Researcher: Which surface of the target, an ArsR family DNA-binding transcriptional regulator from Lewinellaceae, does this 94-residue minibinder cover?

Target: MLPNDQNHPPDPDDRRLNIDSEQLRRAVSLLRALNHDLRRDIIELLKSEGKITVTDIFVSLRIEQSVASQHLAILRKAEIVISERDGKYIFYSLDREKLEKIVDFIANLQN

Starting binder: DDEAELFELMDEFWEAVLDEDFEEAKRRLRRYFSRLRELGVDVEGEIRSLSRDARNYFRDYYGPEVVRDFEERFGSNDPEVIVDALAELLRRLR

Predicted starting complex, target first:
Amino acid sequence: MLPNDQNHPPDPDDRRLNIDSEQLRRAVSLLRALNHDLRRDIIELLKSEGKITVTDIFVSLRIEQSVASQHLAILRKAEIVISERDGKYIFYSLDREKLEKIVDFIANLQN
Amino acid sequence: DDEAELFELMDEFWEAVLDEDFEEAKRRLRRYFSRLRELGVDVEGEIRSLSRDARNYFRDYYGPEVVRDFEERFGSNDPEVIVDALAELLRRLR
Repeated sequence: MLPNDQNHPPDPDDRRLNIDSEQLRRAVSLLRALNHDLRRDIIELLKSEGKITVTDIFVSLRIEQSVASQHLAILRKAEIVISERDGKYIFYSLDREKLEKIVDFIANLQN
Repeated sequence: DDEAELFELMDEFWEAVLDEDFEEAKRRLRRYFSRLRELGVDVEGEIRSLSRDARNYFRDYYGPEVVRDFEERFGSNDPEVIVDALAELLRRLR
């Protein structure tokens, strides 16, 4: 018998303890990505402007291109934004579908 | 076109850092500096900005001990010093 063999049936109310480790990792990534003033400014800009170029982002926020690159990569890794190249332009927008899924996951933890 | 290319090279560097693929991050960073040199872009400001941002990222995500031995080199304006410091830092993390 394995040392971890449980003699009790799972508690039917234990669903709060059945947090998917990948979902938790994604939620932590999201919260860490939101914990920076400049990244929140980028999100607000994309919220108000929709799909805009990376040049529009770093010009509007008055930051250097390399700074924008770092924070956009963090936001993309956290699945908050998506990028799209069209010729010589690179566009960014909020990944609304994936962002809604993560927000819903976090909201369910509060219940 | 050159602006988009430079952005994508820097973006690939940060993607590799975030994936903790530090050999790839080193390769991408060297390509970025090589391309800047080829284009004749005055990169002193970009190098200083990257040095500051890299130092802050590694300190924040891996702790101050990780960057302590590299603080002087991260202040350099010499891209070879920056690349070598990042390569050594990345080697220590993996």

Modeller: Mainly the target's helix from Gln65 to Lys77, with nearby strand residues Arg85, Ile90 and Tyr92. The binder's first and third helices lie against this surface. All structures and binding outcomes here are computed predictions, not measurements. Each round is compared with the template, the best design so far.

Researcher: What do A4W, W14E and Y61W do together?

Modeller: The modelled interaction gets much weaker, with no reliable placement of the binder. In the template, binder Ala4 grazes target Lys88 and Ile90, Trp14 rests on target Gln70, and Tyr61 on target Arg32. Added bulk or the loss of an aromatic contact could be responsible, but the mutations cannot be separated.

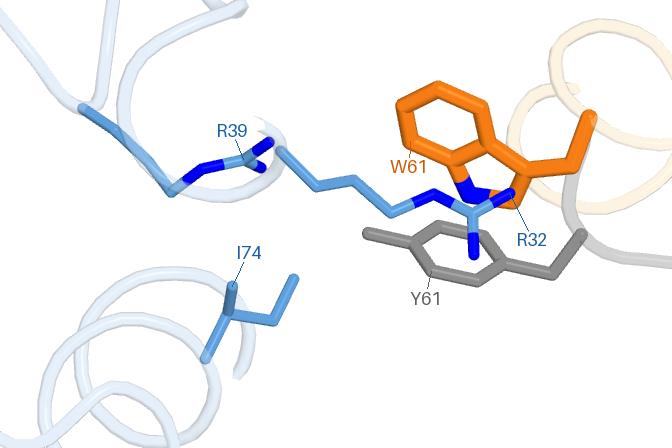
Y61W, overlaid on the earlier pose near target Arg32, Arg39 and Ile74, with the old side chain gray, the new one orange and target residues blue. Here and below, any dashes link polar atoms that lie close in one sampled model; the description keeps to bonds found in a majority of the models.

Researcher: And M10E, in the first helix?

Modeller: The modelled interface deteriorates sharply. Binder Met10 lies against target Ser66 and Ser69, whereas the glutamate variant has no dependable pose. A charge probably costs too much to strip of water here.

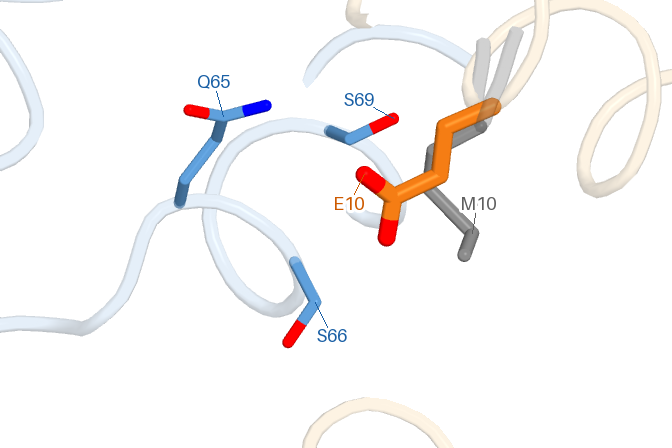
M10E beside target Gln65, Ser66 and Ser69.

Researcher: What about E3Q?

Modeller: The modelled interaction is essentially unchanged. Binder Glu3 and its replacement both make a backbone hydrogen bond with target Gln65, so the charge seems dispensable. The starting design remains the template.

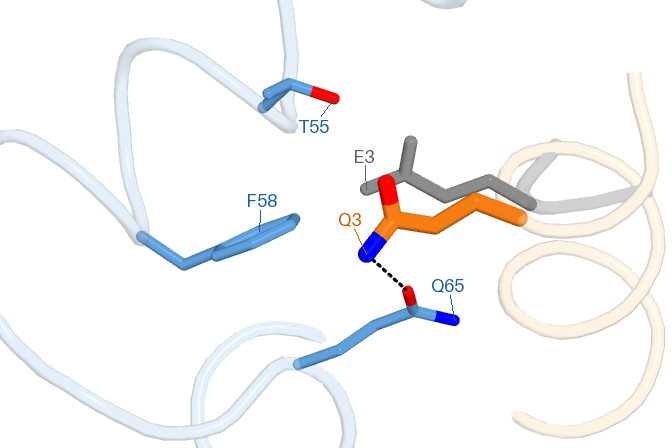
E3Q near target Thr55, Phe58 and Gln65.

Researcher: How does L29I fare?

Modeller: It improves the modelled interface and is carried forward. Neither side chain at this second-helix position keeps contact with the target. Elsewhere, binder Asp53 gains a backbone hydrogen bond with target Gln70, and binder Asp60 a hydrogen bond with target His36. Altered packing within the binder may shift its third helix.

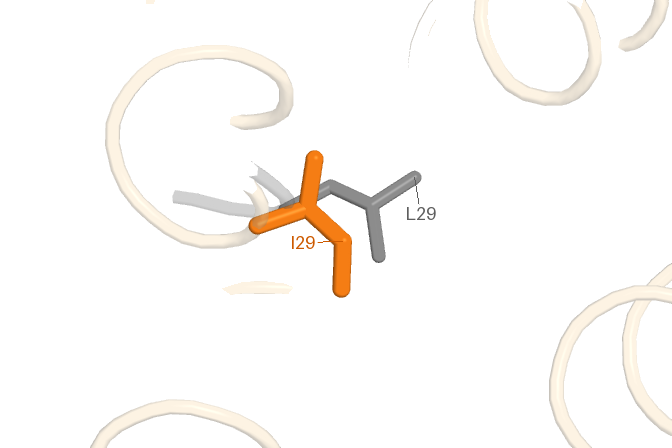
L29I, with no target residue close enough to draw.

Researcher: What follows from S49A, D53T and Y61D in the third helix?

Modeller: The modelled interaction gets stronger, and all three join the template. Binder Ala49 gives up serine's hydrogen bond to target Glu64 and just brushes Ser66. Binder Thr53 replaces a hydrogen bond to target Ser66 with packing, keeping the backbone bond to Gln70. Binder Asp61 trades tyrosine's contact with target Arg32 for a salt bridge to Arg39. Threonine's methyl group and the new charge pair could both help, though neither is isolated.

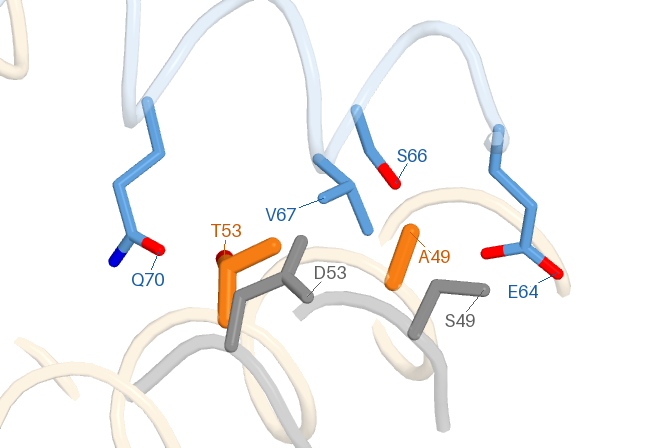
D53T and S49A beside target Glu64, Ser66, Val67 and Gln70.

Researcher: What does M10E do on this template?

Modeller: It makes the modelled interaction far weaker. Binder Met10 now only skims target Ser69, while glutamate lies against both Ser66 and Ser69. Binder Thr53 and Tyr57 also gain packing with target Gln70. These added contacts do not explain the loss, but partly burying an unpaired charge would fit both rounds with this mutation.

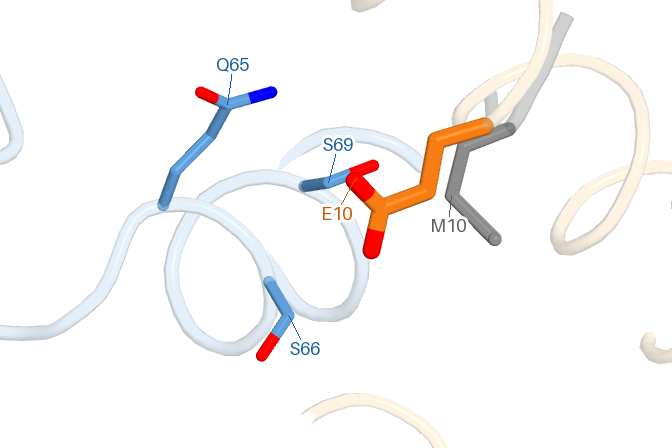
M10E near target Gln65, Ser66 and Ser69.

Researcher: And E5A, E8R and R52E together?

Modeller: The modelled interface deteriorates greatly. Binder Glu8 forms a salt bridge with target Arg85, and arginine puts a like charge there instead. R52E removes the binder's bridge to target Glu64, and E5A a faint contact with target Arg85. Binder Phe7 also leaves target Ile90 and Tyr92 and meets Phe58. The charge reversals are plausible causes, with their shares unknown.

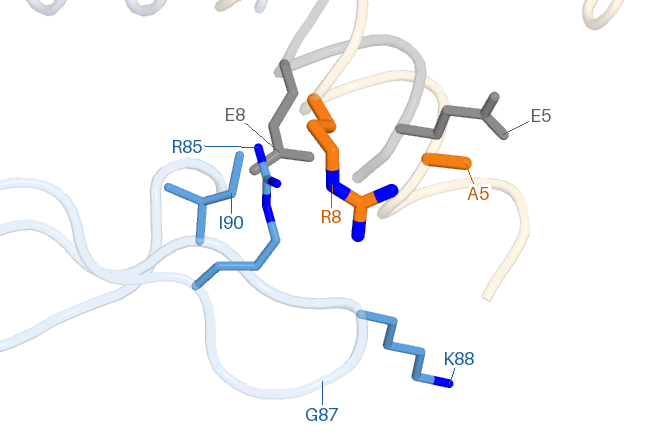
E8R and E5A near target Arg85, Gly87, Lys88 and Ile90.

Researcher: What happens with L18W?

Modeller: A much weaker modelled interaction results. Binder Leu18, in the first helix, nestles against target Ala73, Ile74 and Lys77. With tryptophan no trustworthy pose emerges, suggesting that its rigid double ring does not fit.

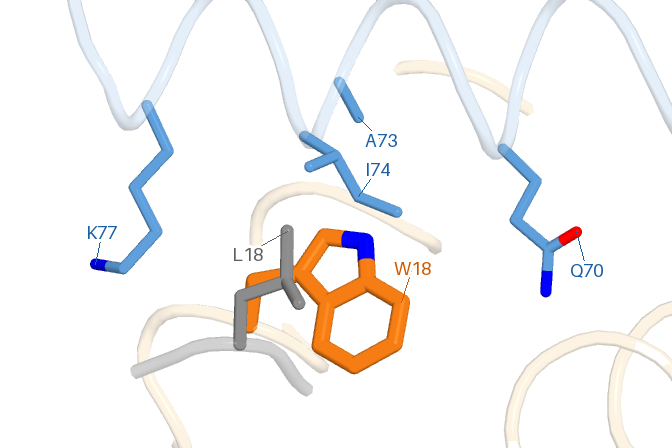
L18W beside target Gln70, Ala73, Ile74 and Lys77.

Researcher: And L18Y?

Modeller: Here too the modelled interface deteriorates severely. Binder Tyr18 reaches target Ile74 and Lys77 but loses Ala73, and binder Asp60 stops packing against target His36. This patch seems to suit leucine's branched shape better than an aromatic ring.

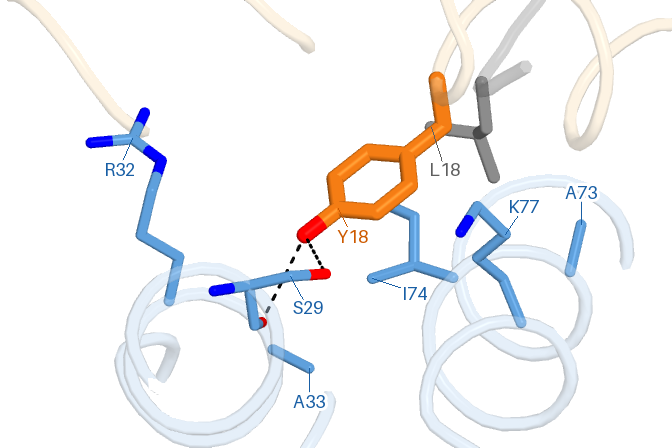
L18Y with target Arg32, Ala73, Ile74 and Lys77 among the residues drawn.

Researcher: What about E8K, L18T and R52A?

Modeller: The modelled interaction gets weaker. Binder Lys8 touches target Ile90 but has no bridge to Arg85, and binder Ala52 cannot pair with target Glu64. The shorter binder Thr18 keeps target Ala73 and Ile74 but loses Lys77. Each mutation removes a contact, so any could contribute.

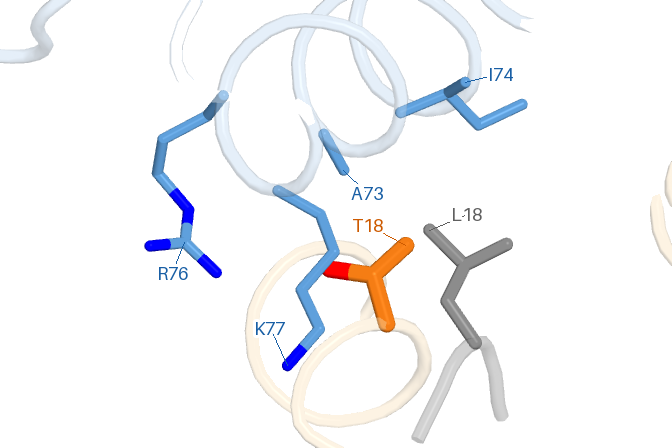
L18T near target Ala73, Ile74, Arg76 and Lys77.

Researcher: How does F7Y turn out?

Modeller: The modelled interface holds about level, and the template keeps Phe7. Either ring sits among target Val54, Gln65, Ser69, Ile90 and Tyr92. Tyrosine adds a hydrogen bond to target Tyr92, which may only repay the cost of taking its hydroxyl out of water.

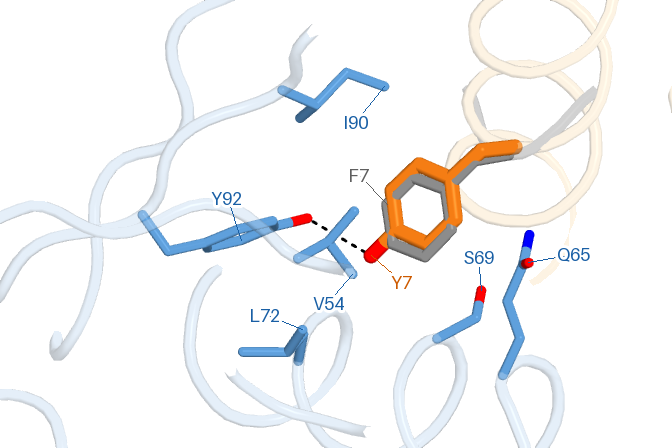
F7Y among target Val54, Gln65, Ser69, Leu72, Ile90 and Tyr92.

Researcher: And D61E?

Modeller: That weakens the modelled interaction. Both acids form a salt bridge with target Arg39, and binder Trp14 gains contact with target Ser69, so the contacts offer no clear explanation. The longer side chain may be costlier to hold still.

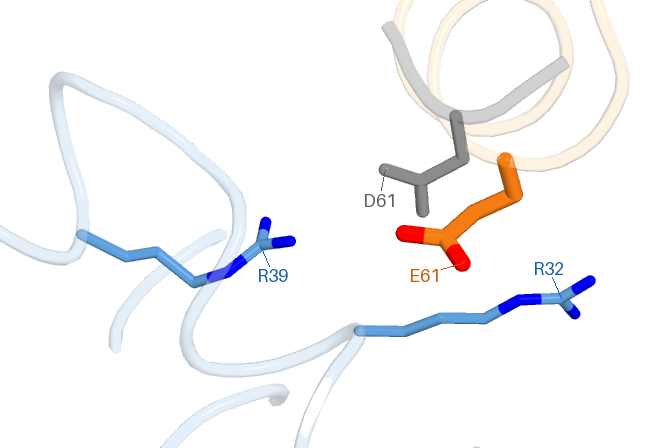
D61E beside target Arg32 and Arg39.

Researcher: What does D11V do in the first helix?

Modeller: The modelled interface improves, and Val11 enters the template. Binder Asp11 bridges to target Arg76, whereas valine settles against target Ser69 and Ala73. Binder Glu8 switches its salt bridge from target Arg85 to Arg76, and binder Phe7 gains target Ala68 and Leu72 while losing Tyr92. A small nonpolar group appears to suit this helix face, with another acid still serving the arginine.

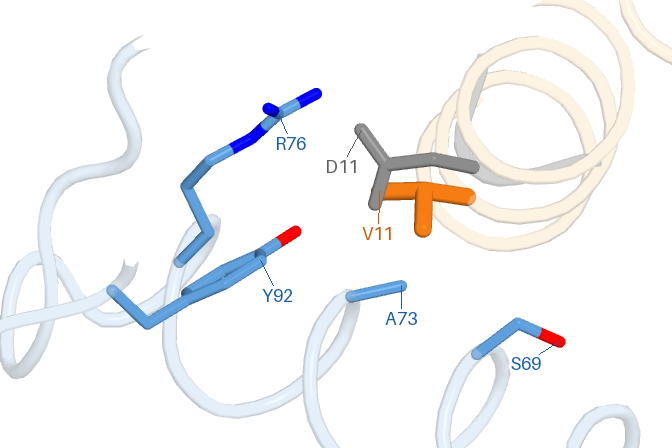
D11V near target Ser69, Ala73, Arg76 and Tyr92.

Researcher: And V11I?

Modeller: The modelled interaction becomes far weaker. Binder Ile11 keeps valine's contacts and adds target Leu72, but binder Phe7 loses target Leu72 and Ala68. Binder Asp1 also loses a backbone hydrogen bond with target Arg85. The extra carbon may crowd the neighboring ring out of position.

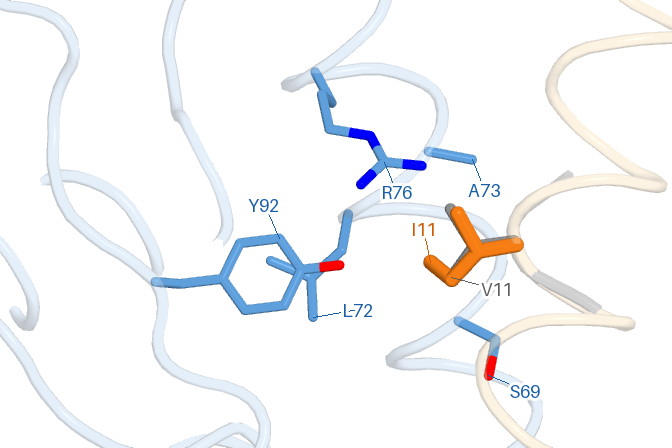
V11I beside target Ser69, Leu72, Ala73, Arg76 and Tyr92.

Researcher: What comes of R73L, in the binder's fourth helix?

Modeller: Little changes in the modelled interaction, so the template stays. Neither side chain holds a target contact. Binder Tyr57 picks up target Ile74, and binder Asp61 regains a bridge to target Arg39 that the current template lacks, without evident benefit.

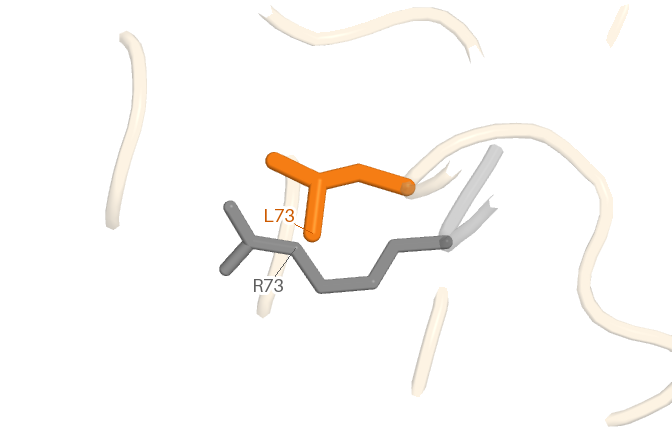
R73L, with no target residue near enough to show.

Researcher: And E8Y?

Modeller: The modelled interface deteriorates steeply. Binder Tyr8 leans on target Ile90 but forfeits glutamate's salt bridge to Arg76. Binder Phe7 also loses target Leu72, and binder Asp1 loses target Lys88. Aromatic packing apparently cannot replace the charge pair.

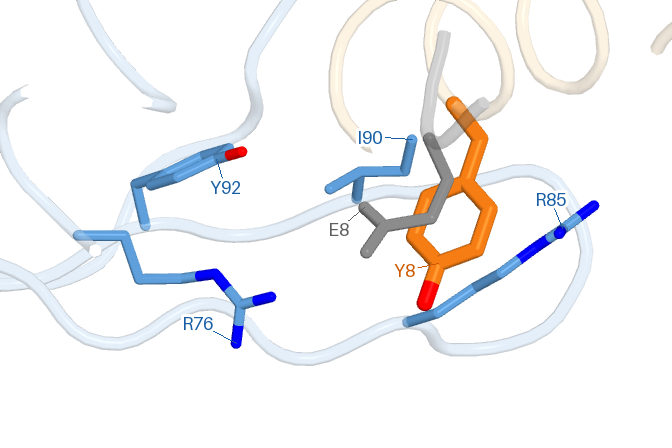
E8Y near target Arg76, Arg85, Ile90 and Tyr92.

Researcher: Which design is best overall?

Modeller: The one carrying D11V, L29I, S49A, D53T and Y61D. Its modelled interaction is far stronger than the starting design's, and its interface is predicted with confidence.

Final binder: DDEAELFELMVEFWEAVLDEDFEEAKRRIRRYFSRLRELGVDVEGEIRALSRTARNYFRDDYGPEVVRDFEERFGSNDPEVIVDALAELLRRLR

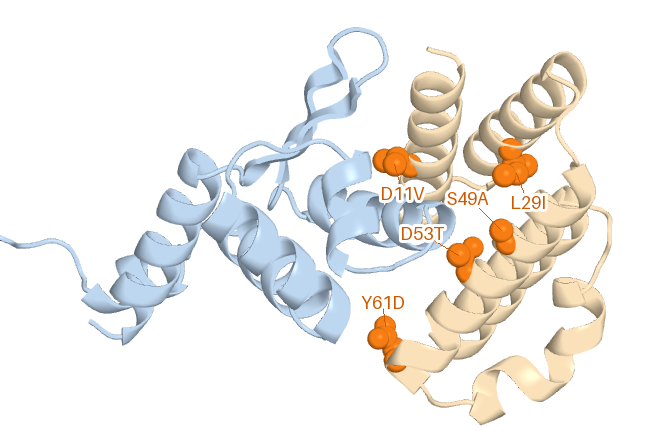
The final complex, with the target pale blue, the binder pale orange and side chains that differ from the start as orange spheres.

Researcher: What does this target want from a binder?

Modeller: The predictions favor a closely fitted nonpolar face on the binder's first helix. That means an aromatic ring at position 7, methionine over glutamate at 10, valine at 11 against target Ser69 and Ala73, and leucine at 18 against target Ile74 and Lys77. Binder Trp14 covers target Gln70, though it is never changed alone.

Around that face they favor complementary charges: binder Glu8 and Glu15 for target Arg76, Asp19 for target Lys77, and Arg52 for target Glu64. On the third helix, binder Thr53 meets target Ser66, Val67 and Gln70, and binder Asp60 meets target His36. The binder's Ala49, Thr53 and Asp61 are favored as a set, and its Ile29 seems to help indirectly.

The predictions argue against aromatic rings at binder position 18 and against giving up the acid at 8. Size matters as well as chemistry, since one extra carbon, as isoleucine at 11 or glutamate at 61, weakens the modelled interaction.